Target, the putative HNH nuclease YajD from Bacillota: MALKKTCACGKIIDYNQKYCKECEKKYEQERRESNKQYDRHVRYSKDNIKYSKFYHSAEWVKVRQVAIVRDHALCQDCLKENRITPYDTVHHIVPIKQDWDKRLDVDNLVCLCESCHQKRHKELK

Starting antibody Fv, with VH and VL each numbered sequentially: VH: EVQLLESGPELVRLGASVKVSCKASGYTFTFDFIYWVKQSHGKSLEWIGYIYILKGKASYNQKFKGKATLTVDKSSSTAFMHLNSLTSEDSAVYYCARFYDNGYHPIPFAYWGQGTSVTVSS VL: DIVMTQAAPSVPVTPGESVSISCRSSKSLVGSNGDSRLYWFLQRPGQSPQLLIYRASNRFSGVPDRFSGSGSGTAFTLRISKVEAEDVGVYYCMQSLETPLTFGGGTKLDVK

The two are predicted to dock like this:
């Protein structure tokens, strides 16, 4: 009779086994679940990488600066109401997730303060 | 390098007025905002307001409306803060600070002047 | 008005040790783009404030990497690793989410 050892769960198994049958099924299920979580993470990371790369790109930095110069570094929505407010963001009027091809279109950009940026986001809903 | 040079110390009488200057150098004075801050002795910092240099238009903390007036002279790259009707509570160090865009984000208070001490005496 | 609270008026530290300075806001500082509008300044004795950290976690130009910021929403921490004698001073947090712009009461770093 071959030597015996104890599985991590406490069951006695043959020395040449790694796990008992129940632990093998458990670890196989855990491995499948880990692979599913990894695959979901990879897909989410790909989308985040695309947008992150865009906002760090030289093309974005240049067109962002063009929009800031055009808008005089002022929130344009506040300016329409005769208020002088520093911009907080250069906002895409049509979101890049909705129309990627407009991401570098200066006419699709506007300088906004945080309050007006939040207001515009609510209006899109 | 970017520098903000403020005017020297002021000793002024109760009820008088004072004008603090803030001269920018080492950088083009274009689409910029100058912030003004008060620091009473041993106390925290209080935002007074900002002025948009290109148009000479200011926005104020409500607490300082009527007390402080912000102006600018673009030809000399100099911002000014005028304080009126001085009381002992106006004795403080007054700082100017500037807005800066690093290519990714606007940054308020990125660079500071050395401060102007204002002392109000009876 | 957003109230900025630094609960510790001073923190003692020995040179070469690490220290953390806390700041809380009465309202979430998260802007619509997901960044927290929180800033850290150092005022050394006899000097004007200088910017250390912008938008909660970004080091400003020329700031040593021993300074780091963390936190989001309403609770924020400035960490200083391997404190040096030149780090003596008062540390202020500030929010830029809403006007009036408001500062914390400051935390003095006491080097033993």
């Amino acid at each position: 009779m071959a030597l015996k050892k104890t599985c991590a769960c406490g069951k006695i198994i043959d020395y040449n086994q790694k796990y008992c049958k129940e632990c093998e099924k458990k670890y196989e299920q855990e491995r499948r679940e880990s692979n599913k979580q990894y695959d979901r993470h990879v897909r989410y990371s790909k989308d985040n990488i695309k947008y992150s790369k865009f906002y760090h790109s030289a093309e974005w930095v240049k067109v962002r600066q063009v929009a800031i110069v055009r808008d005089h570094a002022l929130c344009q929505d506040c300016l329409k109401e005769n208020r002088i407010t520093p911009y907080d963001t250069v906002h895409h009027i049509v979101p890049i997730k909705q129309d990627w091809d407009k991401r570098l279109d200066v006419d699709n950009l506007v300088c906004l303060c945080e309050s007006c940026h939040q207001k515009r986001h609510k209006e899109l809903k | 390098e970017v520098q903000l040079l403020e005017s020297g110390p002021e000793l002024v009488r109760l009820g008088a007025s004072v004008k603090v200057s803030c001269k920018a150098s080492g950088y083009t004075f274009t689409f910029d905002f100058i912030y003004w801050v008060k620091q009473s002795h041993g106390k925290s910092l209080e935002w007074i307001g900002y002025i948009y240099i290109l148009k000479g238009k200011a926005s104020y903390n409500q607490k300082f409306k009527g007390k402080a007036t912000l102006t600018v002279d673009k030809s000399s790259s100099t911002a000014f803060m005028h304080l009126n009707s001085l009381t002992s509570e106006d004795s403080a160090v007054y700082y100017c600070a500037r807005f800066y865009d690093n290519g990714y984000h606007p940054i308020p208070f990125a660079y500071w002047g050395q401060g102007t001490s204002v002392t109000v005496s009876s | 008005d957003i109230v900025m609270t630094q609960a510790a008026p001073s923190v003692p530290v020995t040179p070469g040790e690490s220290v953390s300075i806390s700041c809380r806001s009465s309202k979430s500082l998260v802007g619509s783009n997901g960044d927290s509008r929180l800033y850290w300044f150092l005022q050394r004795p006899g000097q004007s404030p200088q910017l250390l950290i912008y938008r909660a976690s970004n080091r400003f130009s020329g700031v040593p990497d021993r300074f780091s910021g963390s936190g989001s929403g309403t609770a924020f921490t400035l960490r200083i690793s391997k404190v040096e004698a030149e780090d003596v001073g008062v540390y202020y947090c500030m929010q830029s989410l809403e006007t009036p712009l408001t500062f914390g009461g400051g935390t003095k770093l006491d080097v033993k």

Every structure and binding verdict here came from computation, with nothing measured experimentally.

## Round 1

VH Tyr50→Phe changed a CDR-H2 residue that hydrogen-bonded to the backbone of target Ile84 and packed against Pro86. With it in place, the target was predicted to be engaged less well than by the starting template. The pose shifted, and Phe kept only the Pro86 contact, suggesting that the hydroxyl helped anchor this target loop.

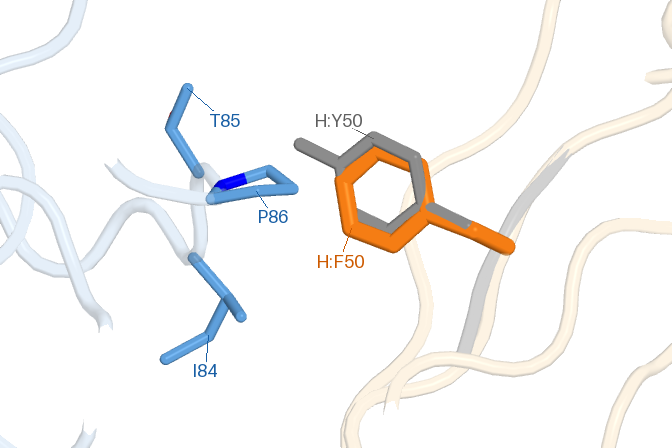
VH Tyr50→Phe by target Ile84 and Pro86, with the old side chain gray, the new orange and the target blue. Throughout, dashed lines are the polar contacts of just the one model drawn; the text counts only contacts that most of the models share.

## Round 2

VH Phe31→Leu + VL Leu97→Ser altered CDR-H1, against target Val69 and His72, and CDR-L3, against Glu114. Relative to the template, the pair made a better predicted binder and was carried forward. VH Leu31 kept both contacts, while VL Ser97 only grazed Glu114. Removing a greasy group from beside a carboxylate may have helped, but neither mutation was tested alone.

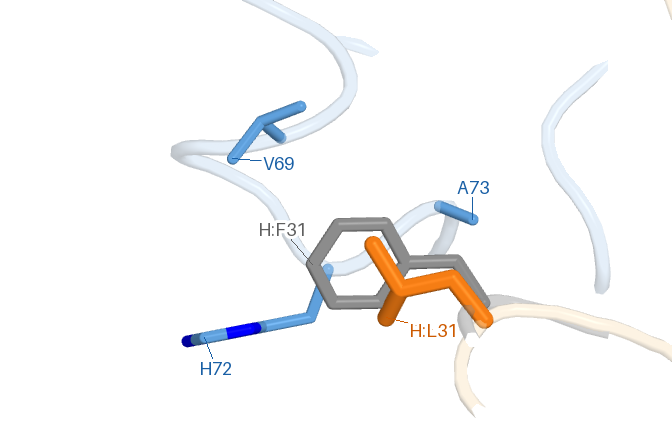
VH Phe31→Leu near target Val69 and His72.

## Round 3

VH Tyr50→Phe + VL Arg37→Leu + VL Ser97→Ala replaced the Ile84 hydrogen-bond donor, a CDR-L1 arginine bridging target Asp88 and Glu114, and the serine skimming Glu114. Binding was modelled and suffered badly. All three new residues made only nonpolar or marginal contacts. In the shifted pose, VL Asn33 gained a hydrogen bond to Thr89, but VL Arg55 lost its Asp88 salt bridge. The acidic patch probably lacked partners.

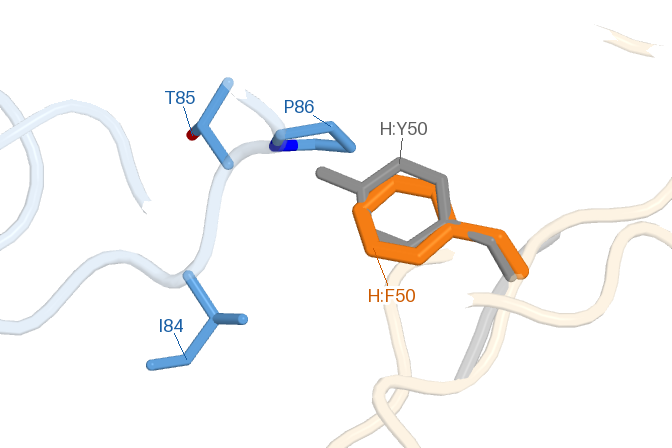
VH Tyr50→Phe beside target Ile84, Thr85 and Pro86.

## Round 4

VH Tyr52→Gln + VH Tyr104→Thr + VL Gly31→Asn came next. The CDR-H2 tyrosine bonded to target His72's backbone and lay against Leu74 and Ile84; the CDR-H3 tyrosine covered His56 and Val61; the CDR-L1 glycine brushed Glu114 and Gln118. The predicted effect was negative. VH Gln52 preserved its contacts and VL Asn31 met Glu114, but VH Thr104 kept only a backbone bond to Arg64. That lost helix packing, plus the broken salt bridge from VL Arg55 to Asp88, may explain the decline.

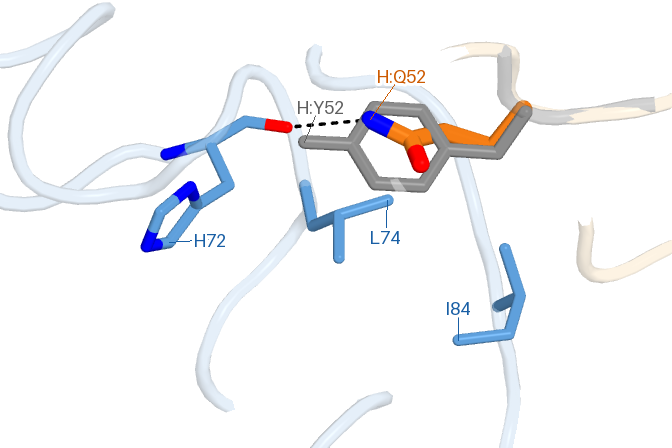
VH Tyr52→Gln with target His72, Leu74 and Ile84.

## Round 5

VH Phe99→Arg changed a CDR-H3 residue resting on target Tyr87. With arginine in place, modelled engagement improved, and this became the template. Arginine packed on both Pro86 and Tyr87 and hydrogen-bonded to the Tyr87 backbone. Combining a long aliphatic stem with a donor tip apparently outweighed the loss of VL Arg55's bond to the Asp88 backbone.

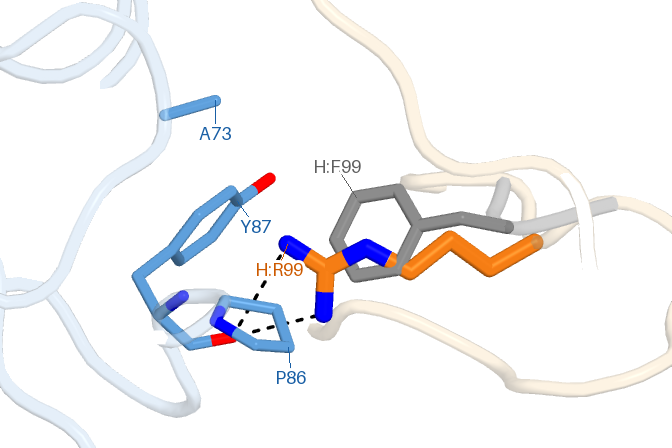
VH Phe99→Arg near target Pro86 and Tyr87.

## Round 6

VH Tyr104→Glu + VL Ser32→Tyr replaced a ring against target Tyr55, His56 and Val61, and a CDR-L1 serine hydrogen-bonded to Glu114 and His117. The result was a roughly equivalent predicted binder, so the template stayed. VH Glu104 bonded to His56, and VL Tyr32 reached His121 while giving up the serine's side-chain bonds. Gains and losses may have cancelled.

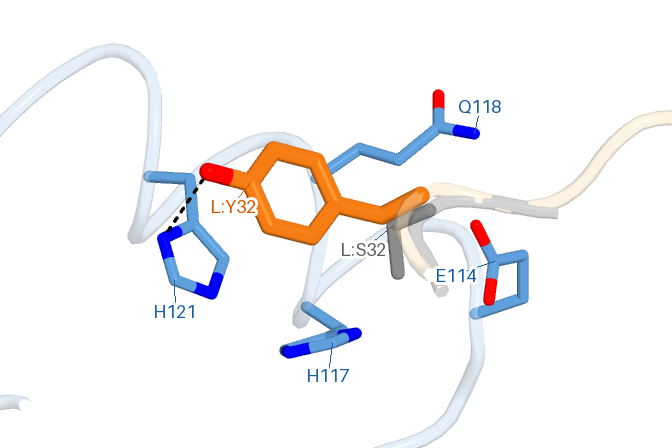
VL Ser32→Tyr among target Glu114, His117, Gln118 and His121.

## Round 7

VH Leu31→Arg + VH Phe33→Trp + VH Arg99→Ile changed the contact with target Val69 and His72, a CDR-H1 ring against Leu74, Ile84 and Pro86, and the Tyr87 backbone bond. Computed binding was severely hurt. No reliable pose emerged, so crowding by tryptophan and isoleucine's lack of a side-chain donor remained only possible causes.

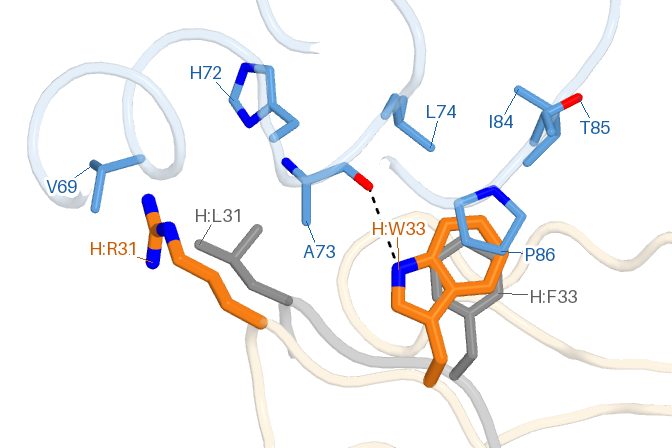
VH Phe33→Trp and VH Leu31→Arg near target Val69, His72, Leu74 and Pro86.

## Round 8

VH Asp101→Met + VL Gly31→Asn replaced a CDR-H3 aspartate that salt-bridged target Arg64 and hydrogen-bonded to Tyr87, along with the glycine near Glu114 and Gln118. The predicted effect was strongly negative, and the complex could not be placed with confidence. Methionine offered no charge for Arg64, a plausible but unisolated cause.

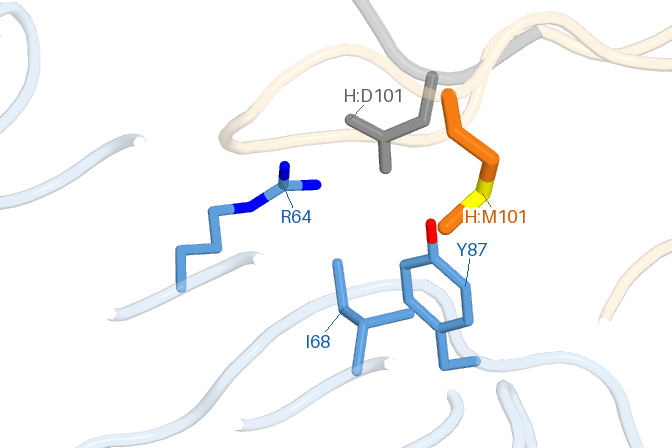
VH Asp101→Met by target Arg64, Ile68 and Tyr87, laid onto the template's pose.

## Round 9

VH Asp101→Gln + VL Arg55→Met changed the same aspartate and a CDR-L2 arginine by then barely reaching target Asp88. With both in place, predicted engagement was far worse, without a dependable pose. Glutamine could still offer hydrogen bonds, hinting that Arg64 needed an actual counter-charge.

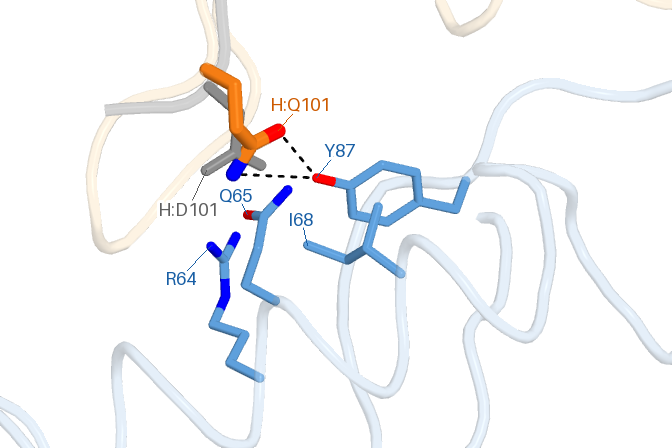
VH Asp101→Gln near target Arg64 and Tyr87.

## Round 10

VH Arg99→Asn + VH Asp101→Trp + VH Gly103→Tyr rewrote three CDR-H3 contacts with target Pro86, Tyr87 and Arg64, the glycine bonding to Arg64 through its backbone. They made a much poorer predicted binder with no settled pose. Two large rings may have crowded the loop just as it lost its acid.

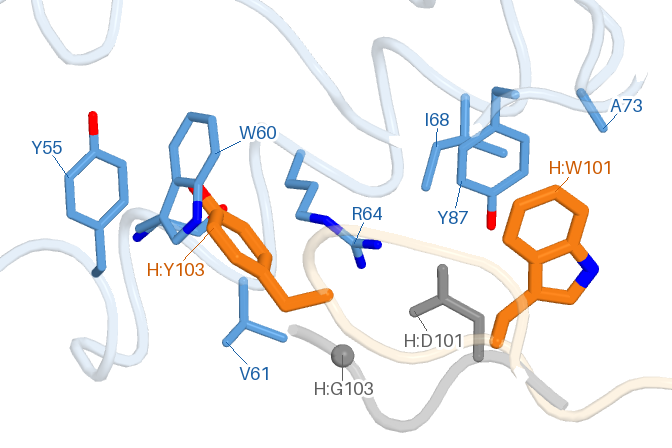
VH Gly103→Tyr and VH Asp101→Trp around target Val61, Arg64 and Tyr87, laid onto the template's pose.

## Round 11

VH Leu31→Tyr + VH Tyr50→Asn + VH Tyr104→Arg altered contacts with target Val69 and His72, Ile84 and Pro86, and the His56 helix, respectively. Modelled binding fell sharply. VH Tyr31 kept its partners, but VH Asn50 made no lasting contact, VH Arg104 touched only His56, and VH Arg99 slipped off Pro86. Weakening two regions together probably accounted for the drop.

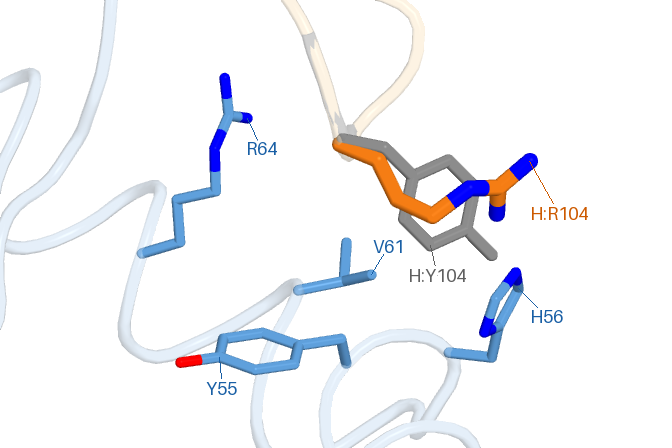
VH Tyr104→Arg facing target Tyr55, His56, Val61 and Arg64.

## Round 12

VH Asp101→Tyr changed only the partner of target Arg64 and Tyr87. Its predicted effect was strongly negative, leaving no credible pose. One substitution here was therefore sufficient, probably through lost charge, added bulk or both.

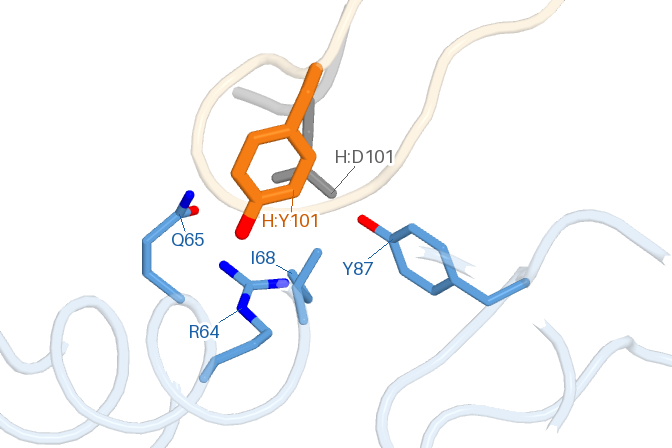
VH Asp101→Tyr beside target Arg64, Ile68 and Tyr87.

## Round 13

VH Tyr50→Phe + VH Tyr52→Arg + VH Asp101→Tyr replaced the residues bonding to the target's Ile84 and His72 backbones and to Arg64. With these in place, computed engagement was far weaker and the pose uncertain. VH Asp101→Tyr had done as much alone, so little could be learned about the other two.

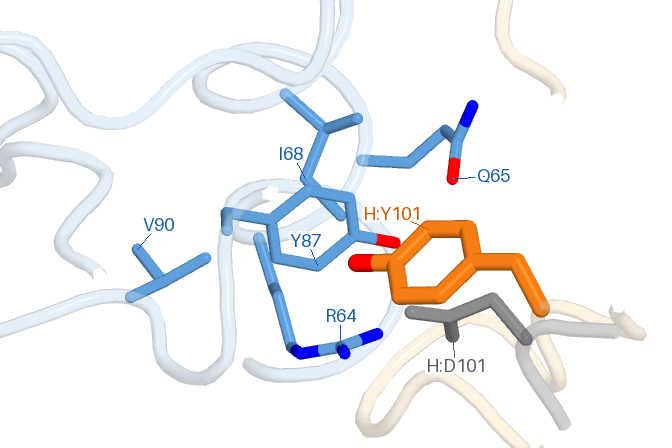
VH Asp101→Tyr near target Arg64, Tyr87 and Val90, laid onto the template's pose.

## Round 14

VH Pro106→Met changed a CDR-H3 proline against target Tyr87 and Asp88. It gave a predicted binder about equal to the template and was not kept. Methionine held Tyr87 but left Asp88, while VL Ser32 picked up Gln118. The proline ring itself seemed dispensable.

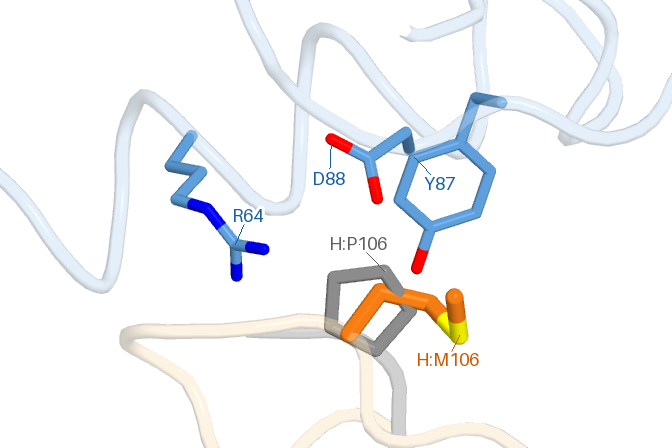
VH Pro106→Met next to target Tyr87 and Asp88.

## Round 15

VH Tyr52→Thr + VL Arg37→Ala shortened the residues contacting target His72, Leu74 and Ile84, and Asp88 and Glu114. Binding was modelled and declined. VH Thr52 retained only Ile84, VL Ala37 had no stable partner, and VH Arg99 lost Pro86. VH Lys55 moved against Leu74, apparently too little to replace the missing hydrogen bond and salt bridges.

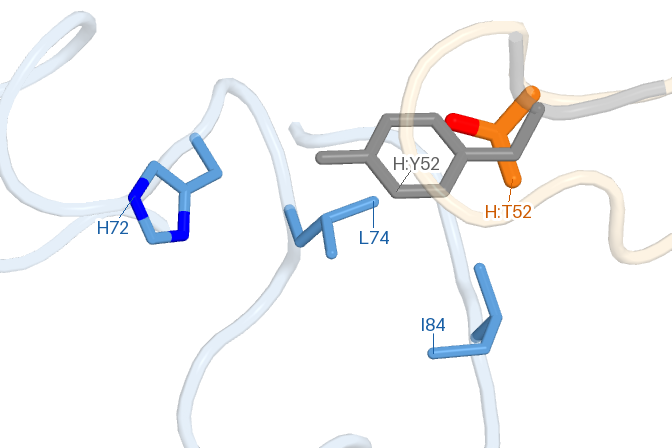
VH Tyr52→Thr with target His72, Leu74 and Ile84.

## Round 16

VH Gly26→Ser + VH Ala58→Gly + VL Asn33→Glu changed residues in CDR-H1, CDR-H2 and CDR-L1, none in steady contact with the target. The predicted effect was positive, and all three entered the template. VL Glu33 hydrogen-bonded to Thr89 on a target strand, while the shifted pose cost VL Arg37 its Asp88 salt bridge. The new bond may have helped, though indirect effects of the two VH mutations, still out of contact, could not be excluded.

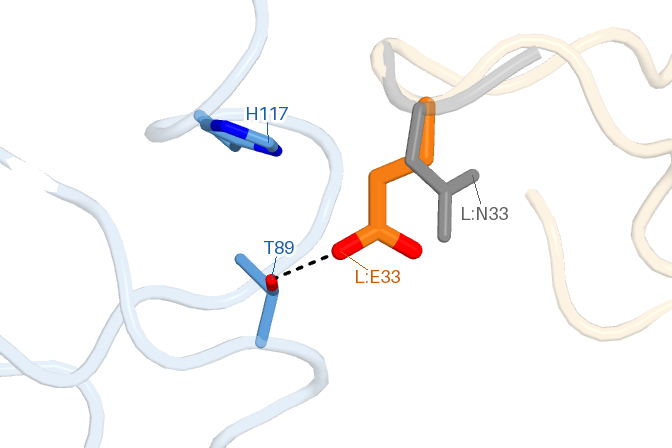
VL Asn33→Glu near target Thr89 and His117.

## Round 17

VH Asp101→Glu + VL Ser61→Thr changed the partner of target Arg64 and Tyr87, and a CDR-L2 residue away from the interface. With both in place, predicted engagement worsened. Glutamate kept both polar interactions and packed on Tyr87, but VH Arg99 lost its packing on Pro86 and Tyr87. The charge seemingly preserved the pose, while the extra methylene may have disturbed its neighbor.

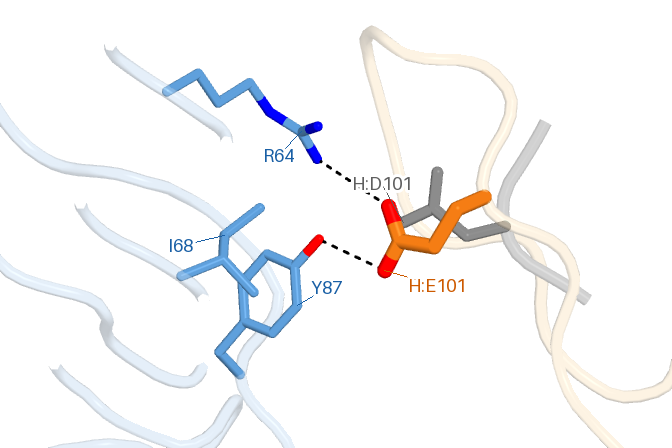
VH Asp101→Glu by target Arg64, Ile68 and Tyr87.

## The resulting design

The round 16 template was best overall, with a confidently modelled interface and far better predicted binding than the start. It carried VH Gly26→Ser + VH Phe31→Leu + VH Ala58→Gly + VH Phe99→Arg + VL Asn33→Glu + VL Leu97→Ser.

Final sequence: VH: EVQLLESGPELVRLGASVKVSCKASSYTFTLDFIYWVKQSHGKSLEWIGYIYILKGKGSYNQKFKGKATLTVDKSSSTAFMHLNSLTSEDSAVYYCARRYDNGYHPIPFAYWGQGTSVTVSS VL: DIVMTQAAPSVPVTPGESVSISCRSSKSLVGSEGDSRLYWFLQRPGQSPQLLIYRASNRFSGVPDRFSGSGSGTAFTLRISKVEAEDVGVYYCMQSSETPLTFGGGTKLDVK

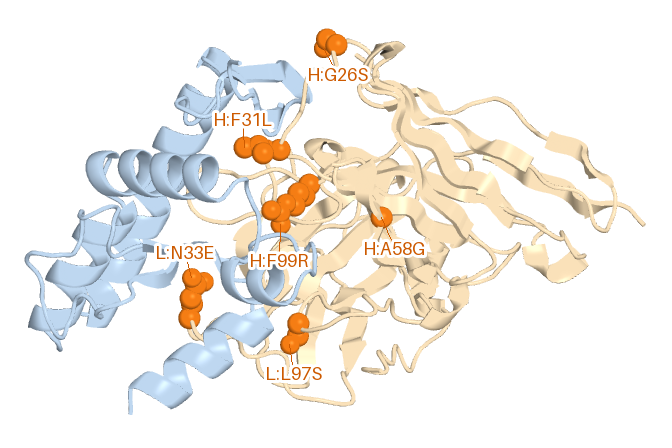
The final complex, with the target pale blue, the binder pale orange and mutated side chains as orange spheres.

## What the predictions favored

Above all, the predictions favored a short acid at VH 101, facing target Arg64 and Tyr87. Every design with an uncharged residue there lost its pose. The target's loops suited side chains that both packed and donated a hydrogen bond to the backbone: VH Tyr50 at Ile84, VH Tyr52 at His72 and VH Arg99 at Tyr87. VH Leu31 and Phe33 supplied nonpolar cover for His72, Leu74 and Pro86.

On the light chain, the favored design had VL Arg37 and Ser32 at target Glu114, a small polar VL Ser97 nearby, and VL Glu33 at Thr89, though none was tested singly. VH 106 tolerated methionine, and VH 104 and VL 32 tolerated a joint change. The changes to avoid were neutralizing or enlarging VH Asp101, removing the VH Tyr50 hydroxyl and, on evidence from combinations only, trading VL Arg37 for a nonpolar residue.